Q: The target is a virulence factor domain-containing protein from Chloroflexota: MAEYQVTYWMNIPSMVSAREGRRDRAKAELSERFQLAIDEAAMRAGLIGTDAYLEQWRRDEWQAREGTPGDVAAAVAAELEAEYTPERLARLLREIR

The starting design is an 85-residue minibinder: SLRMIRRLRTLIRETKVALKIVGGQIAGFEARFDEVEAQGPSRENNAEADAIVKTIEQLEALYHRLQQYLRLVKKRLRREIAASQ

The two are predicted to dock like this:
Amino acid sequence: MAEYQVTYWMNIPSMVSAREGRRDRAKAELSERFQLAIDEAAMRAGLIGTDAYLEQWRRDEWQAREGTPGDVAAAVAAELEAEYTPERLARLLREIR
Amino acid sequence: SLRMIRRLRTLIRETKVALKIVGGQIAGFEARFDEVEAQGPSRENNAEADAIVKTIEQLEALYHRLQQYLRLVKKRLRREIAASQ
């Protein structure tokens, strides 16, 4: 049984980490559109070049999921890609400013 | 502006230094983890190994955040240079 954790900048997901035991670990980065959305959010919030940018990174609690760390990281990343449509990301950006 | 360009270059250098420091800390804890595992299982060794893994996870998260910050500051610098020409 693996565990996974999603990393966000504000409310925008960036990466999935997964683990099983002490040595078996995997990561899955989300596609470029997520990094571009985070860049835009940081610009709109006025956080570029400030310590406040770094403070917006947060991680969810570890959650259990059946599978290897590699399969779990990939599966959760795919679910986030589907959940966070381009329209949803655009809506999140409008709410910032 | 030239002041902003200079500031961004300084942030890049400082962030690169922070990445080196955090990377060295991760390597040190990975070596300590290997030492503890080589001593064999015990209540004390298992507890120490668990604590080391948590520390490495925290440092790797910090490393990731610093990497993303570095990418963003470099992007902003390119825009500032272009705007100043």

How does it sit?

A: Its second helix supplies most of the interface, running from target R22 past W57 to Y53 and D39. Its first helix touches target loop residues R22, R23 and G49. All structures and binding outcomes here are computed, not measured.

Q: Binder R65 rests against target W57. If R65→A were the only change, would binding stay the same?

A: No, predicted binding rises greatly, making this the current lead, on which the next step builds. A65 still touches W57, while binder H64 gains a hydrogen bond to target S14 and binder L66 meets target L54. A small side chain probably lets the helix settle better.

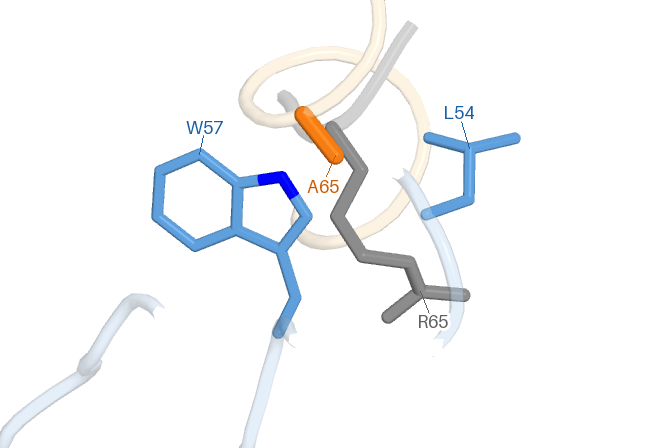
R65→A beside target L54 and W57, with the old side chain gray, the new one orange and target residues blue. Only one of the repeated predictions is pictured each time, with dashes for its possible hydrogen bonds; some don't hold up in repeat predictions, and the text doesn't count them.

Q: Binder Q68 touches target W57, and binder K75 pairs with target D39 and touches M43. What's the verdict on Q68→S/K75→L?

A: Favourable: modelled binding improves, and both changes carry forward. S68 adds a hydrogen bond to target Q35, L75 lies against D39 and M43, and binder R79 gains a salt bridge to target E40. Either change could be responsible.

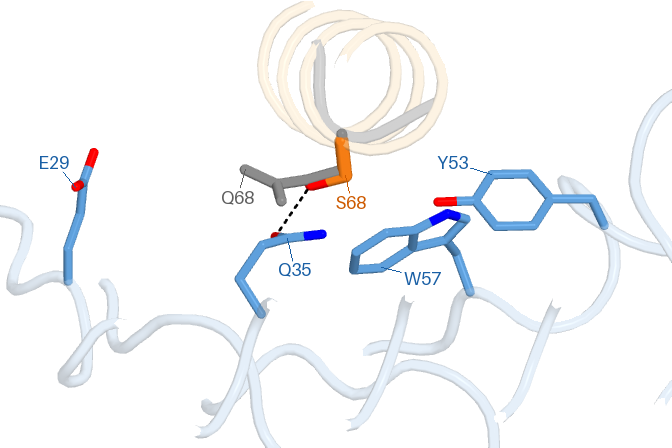
Q68→S among target Q35, Y53 and W57.

Q: Binder A49 touches target R22. How does A49→L fare against the current lead?

A: About equally in the prediction, so A49 stays. Leucine meets the same arginine while binder E37 loses its salt bridge there, so the bulk seems to buy nothing.

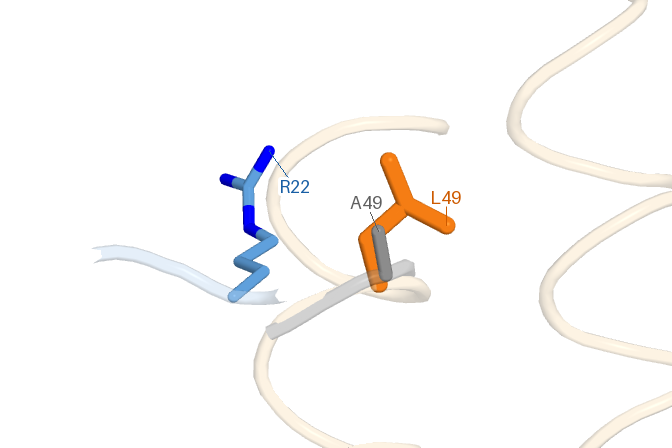
A49→L beside target R22.

Q: Binder L11 contacts target G49, and binder R76 contacts target I48. How would binding shift with L11→Q/R76→L?

A: It is predicted to hold level, and neither is kept. Q11 only grazes G49. L76 adds target M43, but binder L72 loses target A42 and M43, perhaps an even trade.

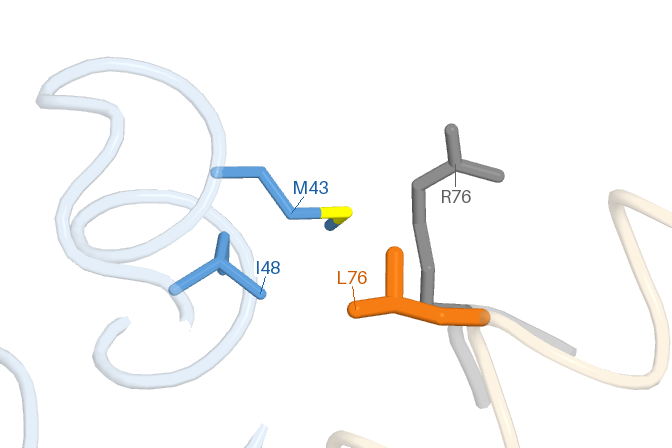
R76→L beside target M43 and I48.

Q: If we introduced just R76→K at that contact with target I48, should we expect improvement?

A: No, expect no meaningful change, so R76 stays. Lysine touches target I48 and M43, and probably serves as a similar long, positive side chain.

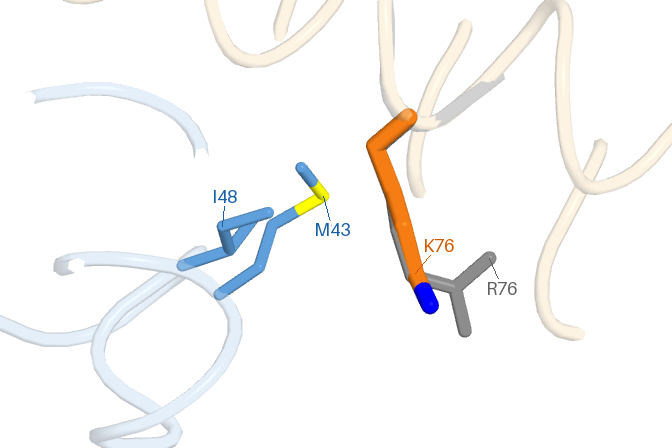
R76→K beside target M43 and I48.

Q: Binder Y69 hydrogen-bonds with target G49 and Y53, and binder R76 leans on target I48. How does Y69→Q/R76→V look?

A: Unremarkable, with predicted binding unchanged and neither kept. Q69 touches target Y53 and L54 without those bonds. V76 picks up target M43 as binder L72 and L75 lose it. The contacts don't explain why the lost bonds cost so little.

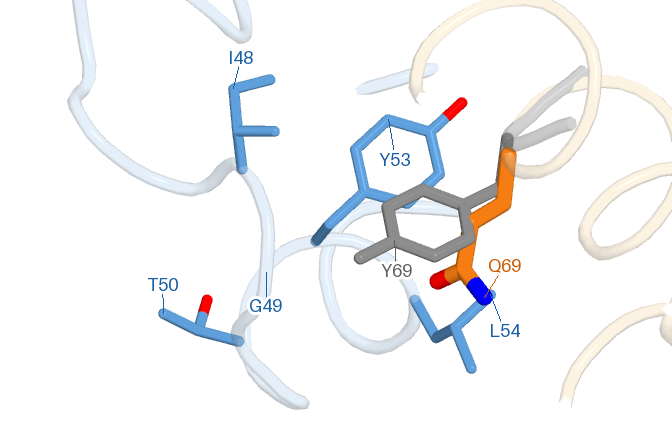
Y69→Q among target G49, Y53 and L54.

Q: Binder F33 lies against target R22 and R23, while binder H64 hydrogen-bonds to target S14 and touches M15 and W57. Would binding stay the same with F33→D/H64→E?

A: No, it is predicted to decrease, and the pair is dropped. D33 and E64 form salt bridges to target R23 and K27 respectively, but position 64 loses S14 and W57, and binder E37 and N46 lose their bonds to R22. The new charges apparently cannot replace what one or both rings provide.

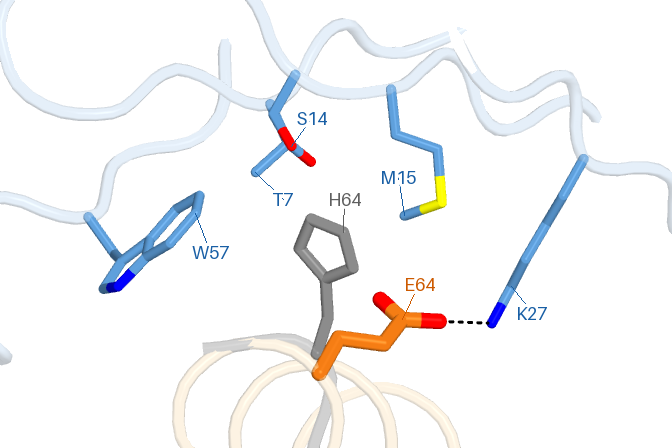
H64→E among target S14, M15, K27 and W57.

Q: Binder S68 hydrogen-bonds to target Q35 and touches W57. What's the verdict on S68→N?

A: Neutral: computed binding is unchanged, so serine stays. N68 keeps W57 but loses the bond. Binder R71 gains bonds to target Q35 and D39, and binder H64 to target E29, which may compensate.

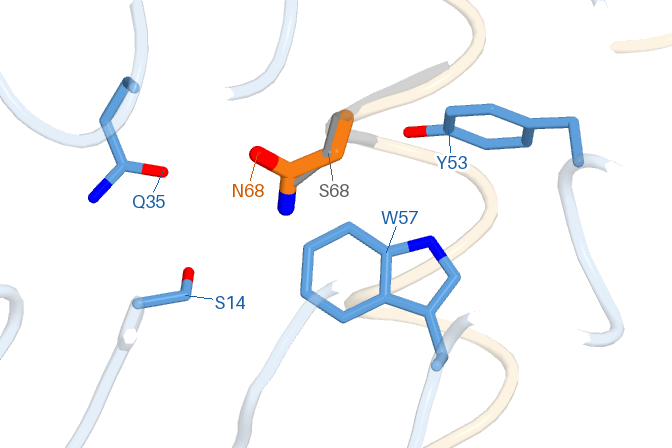
S68→N among target Q35, Y53 and W57.

Q: Binder R7 grazes target I48 and G49, and binder A61 meets target R59. How does R7→H/A61→W fare?

A: Worse in the prediction, so neither is kept. H7 remains peripheral, while W61 touches target W57 as well as R59. Tryptophan may be too bulky against this strand, though the step doesn't isolate it.

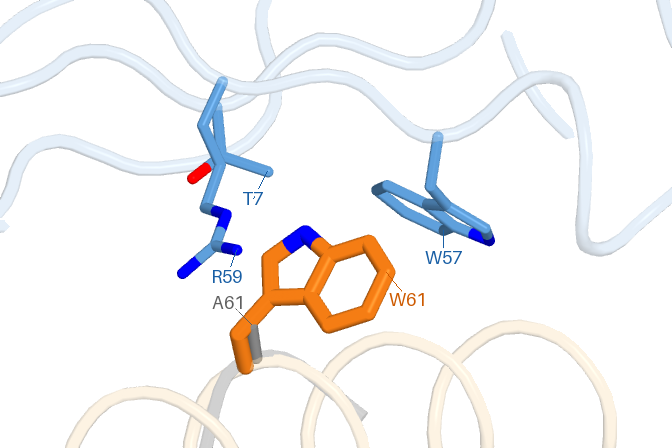
A61→W beside target T7, W57 and R59.

Q: Binder L11 rests on target G49, and binder L66 just brushes target L54. How would binding shift with L11→V/L66→R?

A: It is expected to weaken, so the current lead stands. V11 scarcely reaches G49, R66 lies against L54, and binder L72 and L75 each lose some packing. Shortening one leucine or placing a charge beside the nonpolar L54 could be the cause.

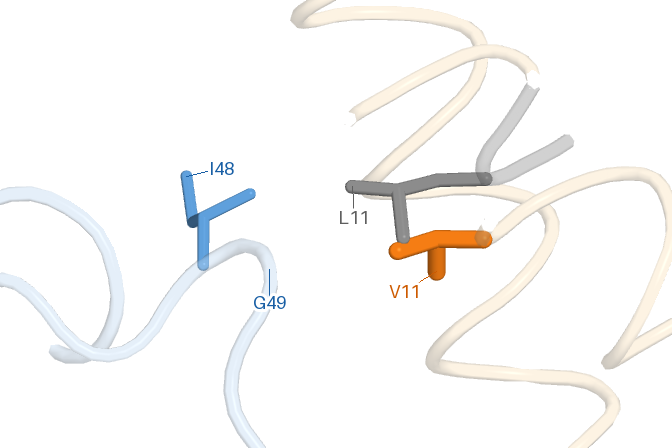
L11→V beside target I48 and G49.

Q: Binder S68 bonds to target Q35, and binder L72 nestles among target D39, A42, M43, I48 and Y53. Should we expect improvement from S68→D/L72→K?

A: No, expect a steep decline, and both are dropped. D68 trades its Q35 bond for one to Y53 and sits near the like-charged D39. K72 pairs with D39 but brings charge into a largely nonpolar pocket. Repulsion and charge burial may both contribute.

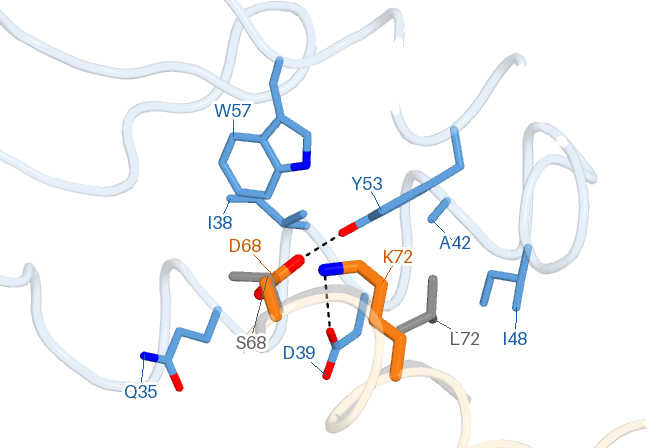
S68→D/L72→K among target Q35, D39, A42, I48 and Y53.

Q: Binder R71 touches target Q35, and binder L75 touches target D39 and M43. How does R71→H/L75→H look?

A: Promising: predicted binding improves, and this becomes the current lead. Both histidines preserve those contacts and hydrogen-bond to D39, while binder Y69 shifts its bonds to the backbone of target I48 and T50. Rings that both pack and donate hydrogen bonds plausibly suit this acidic spot, though neither earns separate credit.

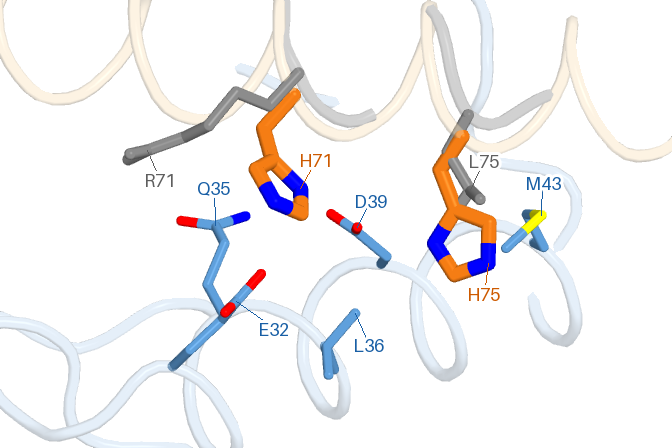
R71→H/L75→H along target Q35, L36, D39 and M43.

Q: Binder N46 has a backbone hydrogen bond with target R22, and binder R76 now touches target M43. Would binding stay the same with N46→D/R76→K?

A: Yes, in the prediction, so neither is adopted. Both contacts persist, and D46 adds a salt bridge to R22. Competition from water may limit its value.

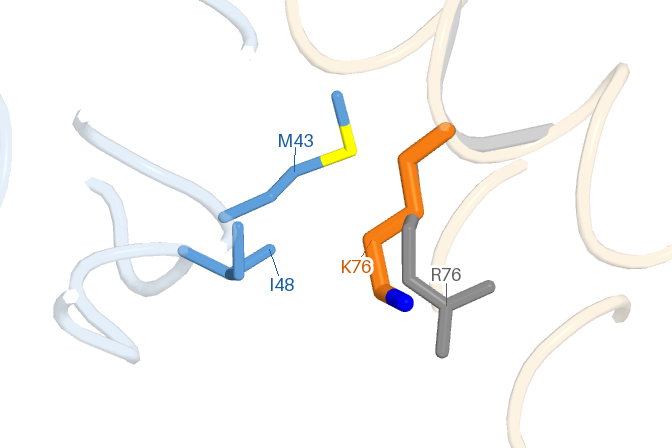
R76→K near target M43 and I48.

Q: Binder A65 sits on target W57, and binder L72 fills the pocket beside target D39. What's the verdict on A65→G/L72→N?

A: Unfavourable, with far weaker predicted binding, so both are discarded. G65 hardly reaches W57. N72 adds hydrogen bonds to D39 but loses target A42, M43 and Y53. Lost nonpolar packing is a likely cause, and glycine may also loosen the helix.

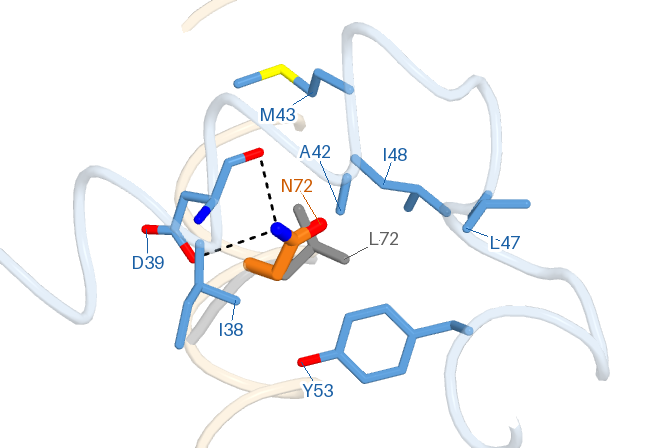
L72→N among target D39, A42, M43, I48 and Y53.

Q: Binder L8 skims target I48, while binder H75 bonds to target D39 and touches M43. How does L8→I/H75→R fare?

A: About equally, as modelled, and neither is kept. I8 has no lasting target contact. R75 forms a salt bridge to D39 and exchanges M43 for target L36, apparently a comparable arrangement.

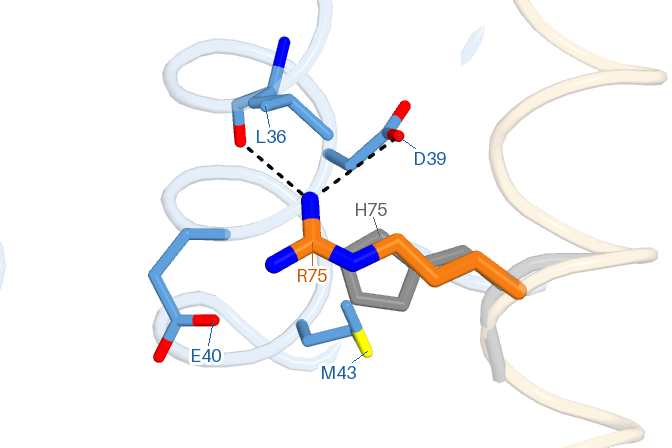
H75→R beside target L36, D39 and M43.

Q: With binder A49 still on target R22 and binder H75 on target D39 and M43, how would A49→L/H75→R shift binding?

A: No shift is predicted, so the current lead stands. R75 again engages target L36 and D39, while L49 touches R22 and binder E37 loses its bridge there. Both changes appear merely tolerated.

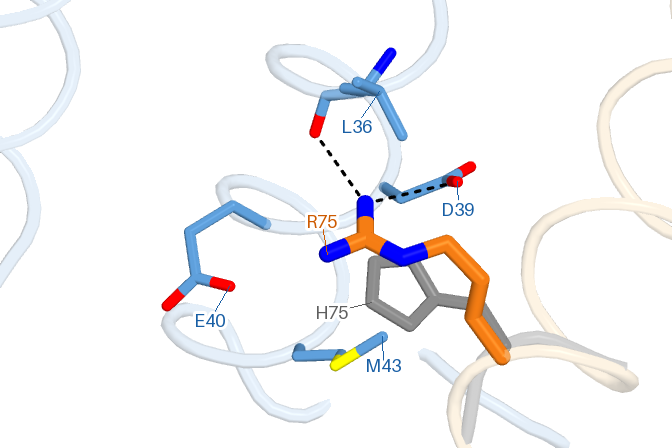
H75→R among target L36, D39, E40 and M43.

Q: Which design comes out best overall?

A: The one carrying R65→A/Q68→S/R71→H/K75→H. It is predicted to bind far better than the start, with a confidently modelled interface: SLRMIRRLRTLIRETKVALKIVGGQIAGFEARFDEVEAQGPSRENNAEADAIVKTIEQLEALYHALQSYLHLVKHRLRREIAASQ

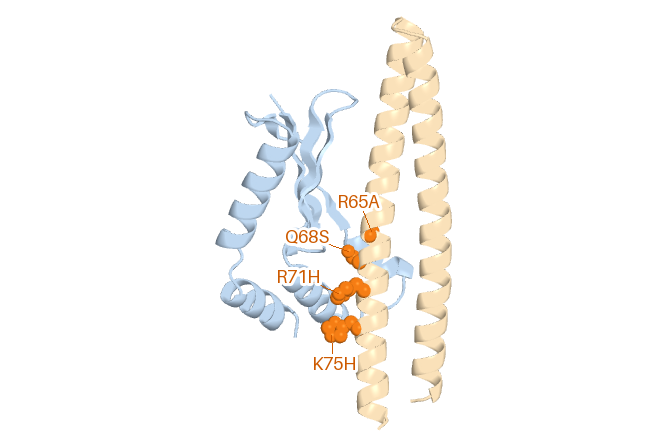
The final complex, with the target pale blue, the binder pale orange and side chains that differ from the start as orange spheres.

Q: What does this target want from a binder?

A: The predictions favor a helix with alanine at 65 against target W57, the only change shown to help by itself. Nearby, they favor binder H64 against target S14, M15 and W57, and a small, neutral polar residue at 68. Further along, they favor leucine at 72 among target A42, M43, I48 and Y53, with hydrogen-bond donors facing target D39: histidine at 71, and histidine or arginine at 75. At the other end, binder F33 and the acidic E37, D50 and E57 meet the target's arginines, although those acids are never varied.

Binder positions 46, 49, 69 and 76 tolerate the substitutions tried. The paired changes suggest avoiding charged or polar residues at 72, glycine at 65, acids at 33, 64 and 68, bulk at 61 and arginine at 66, though none is tested alone. Added polar bonds appear most useful when the packing around them survives.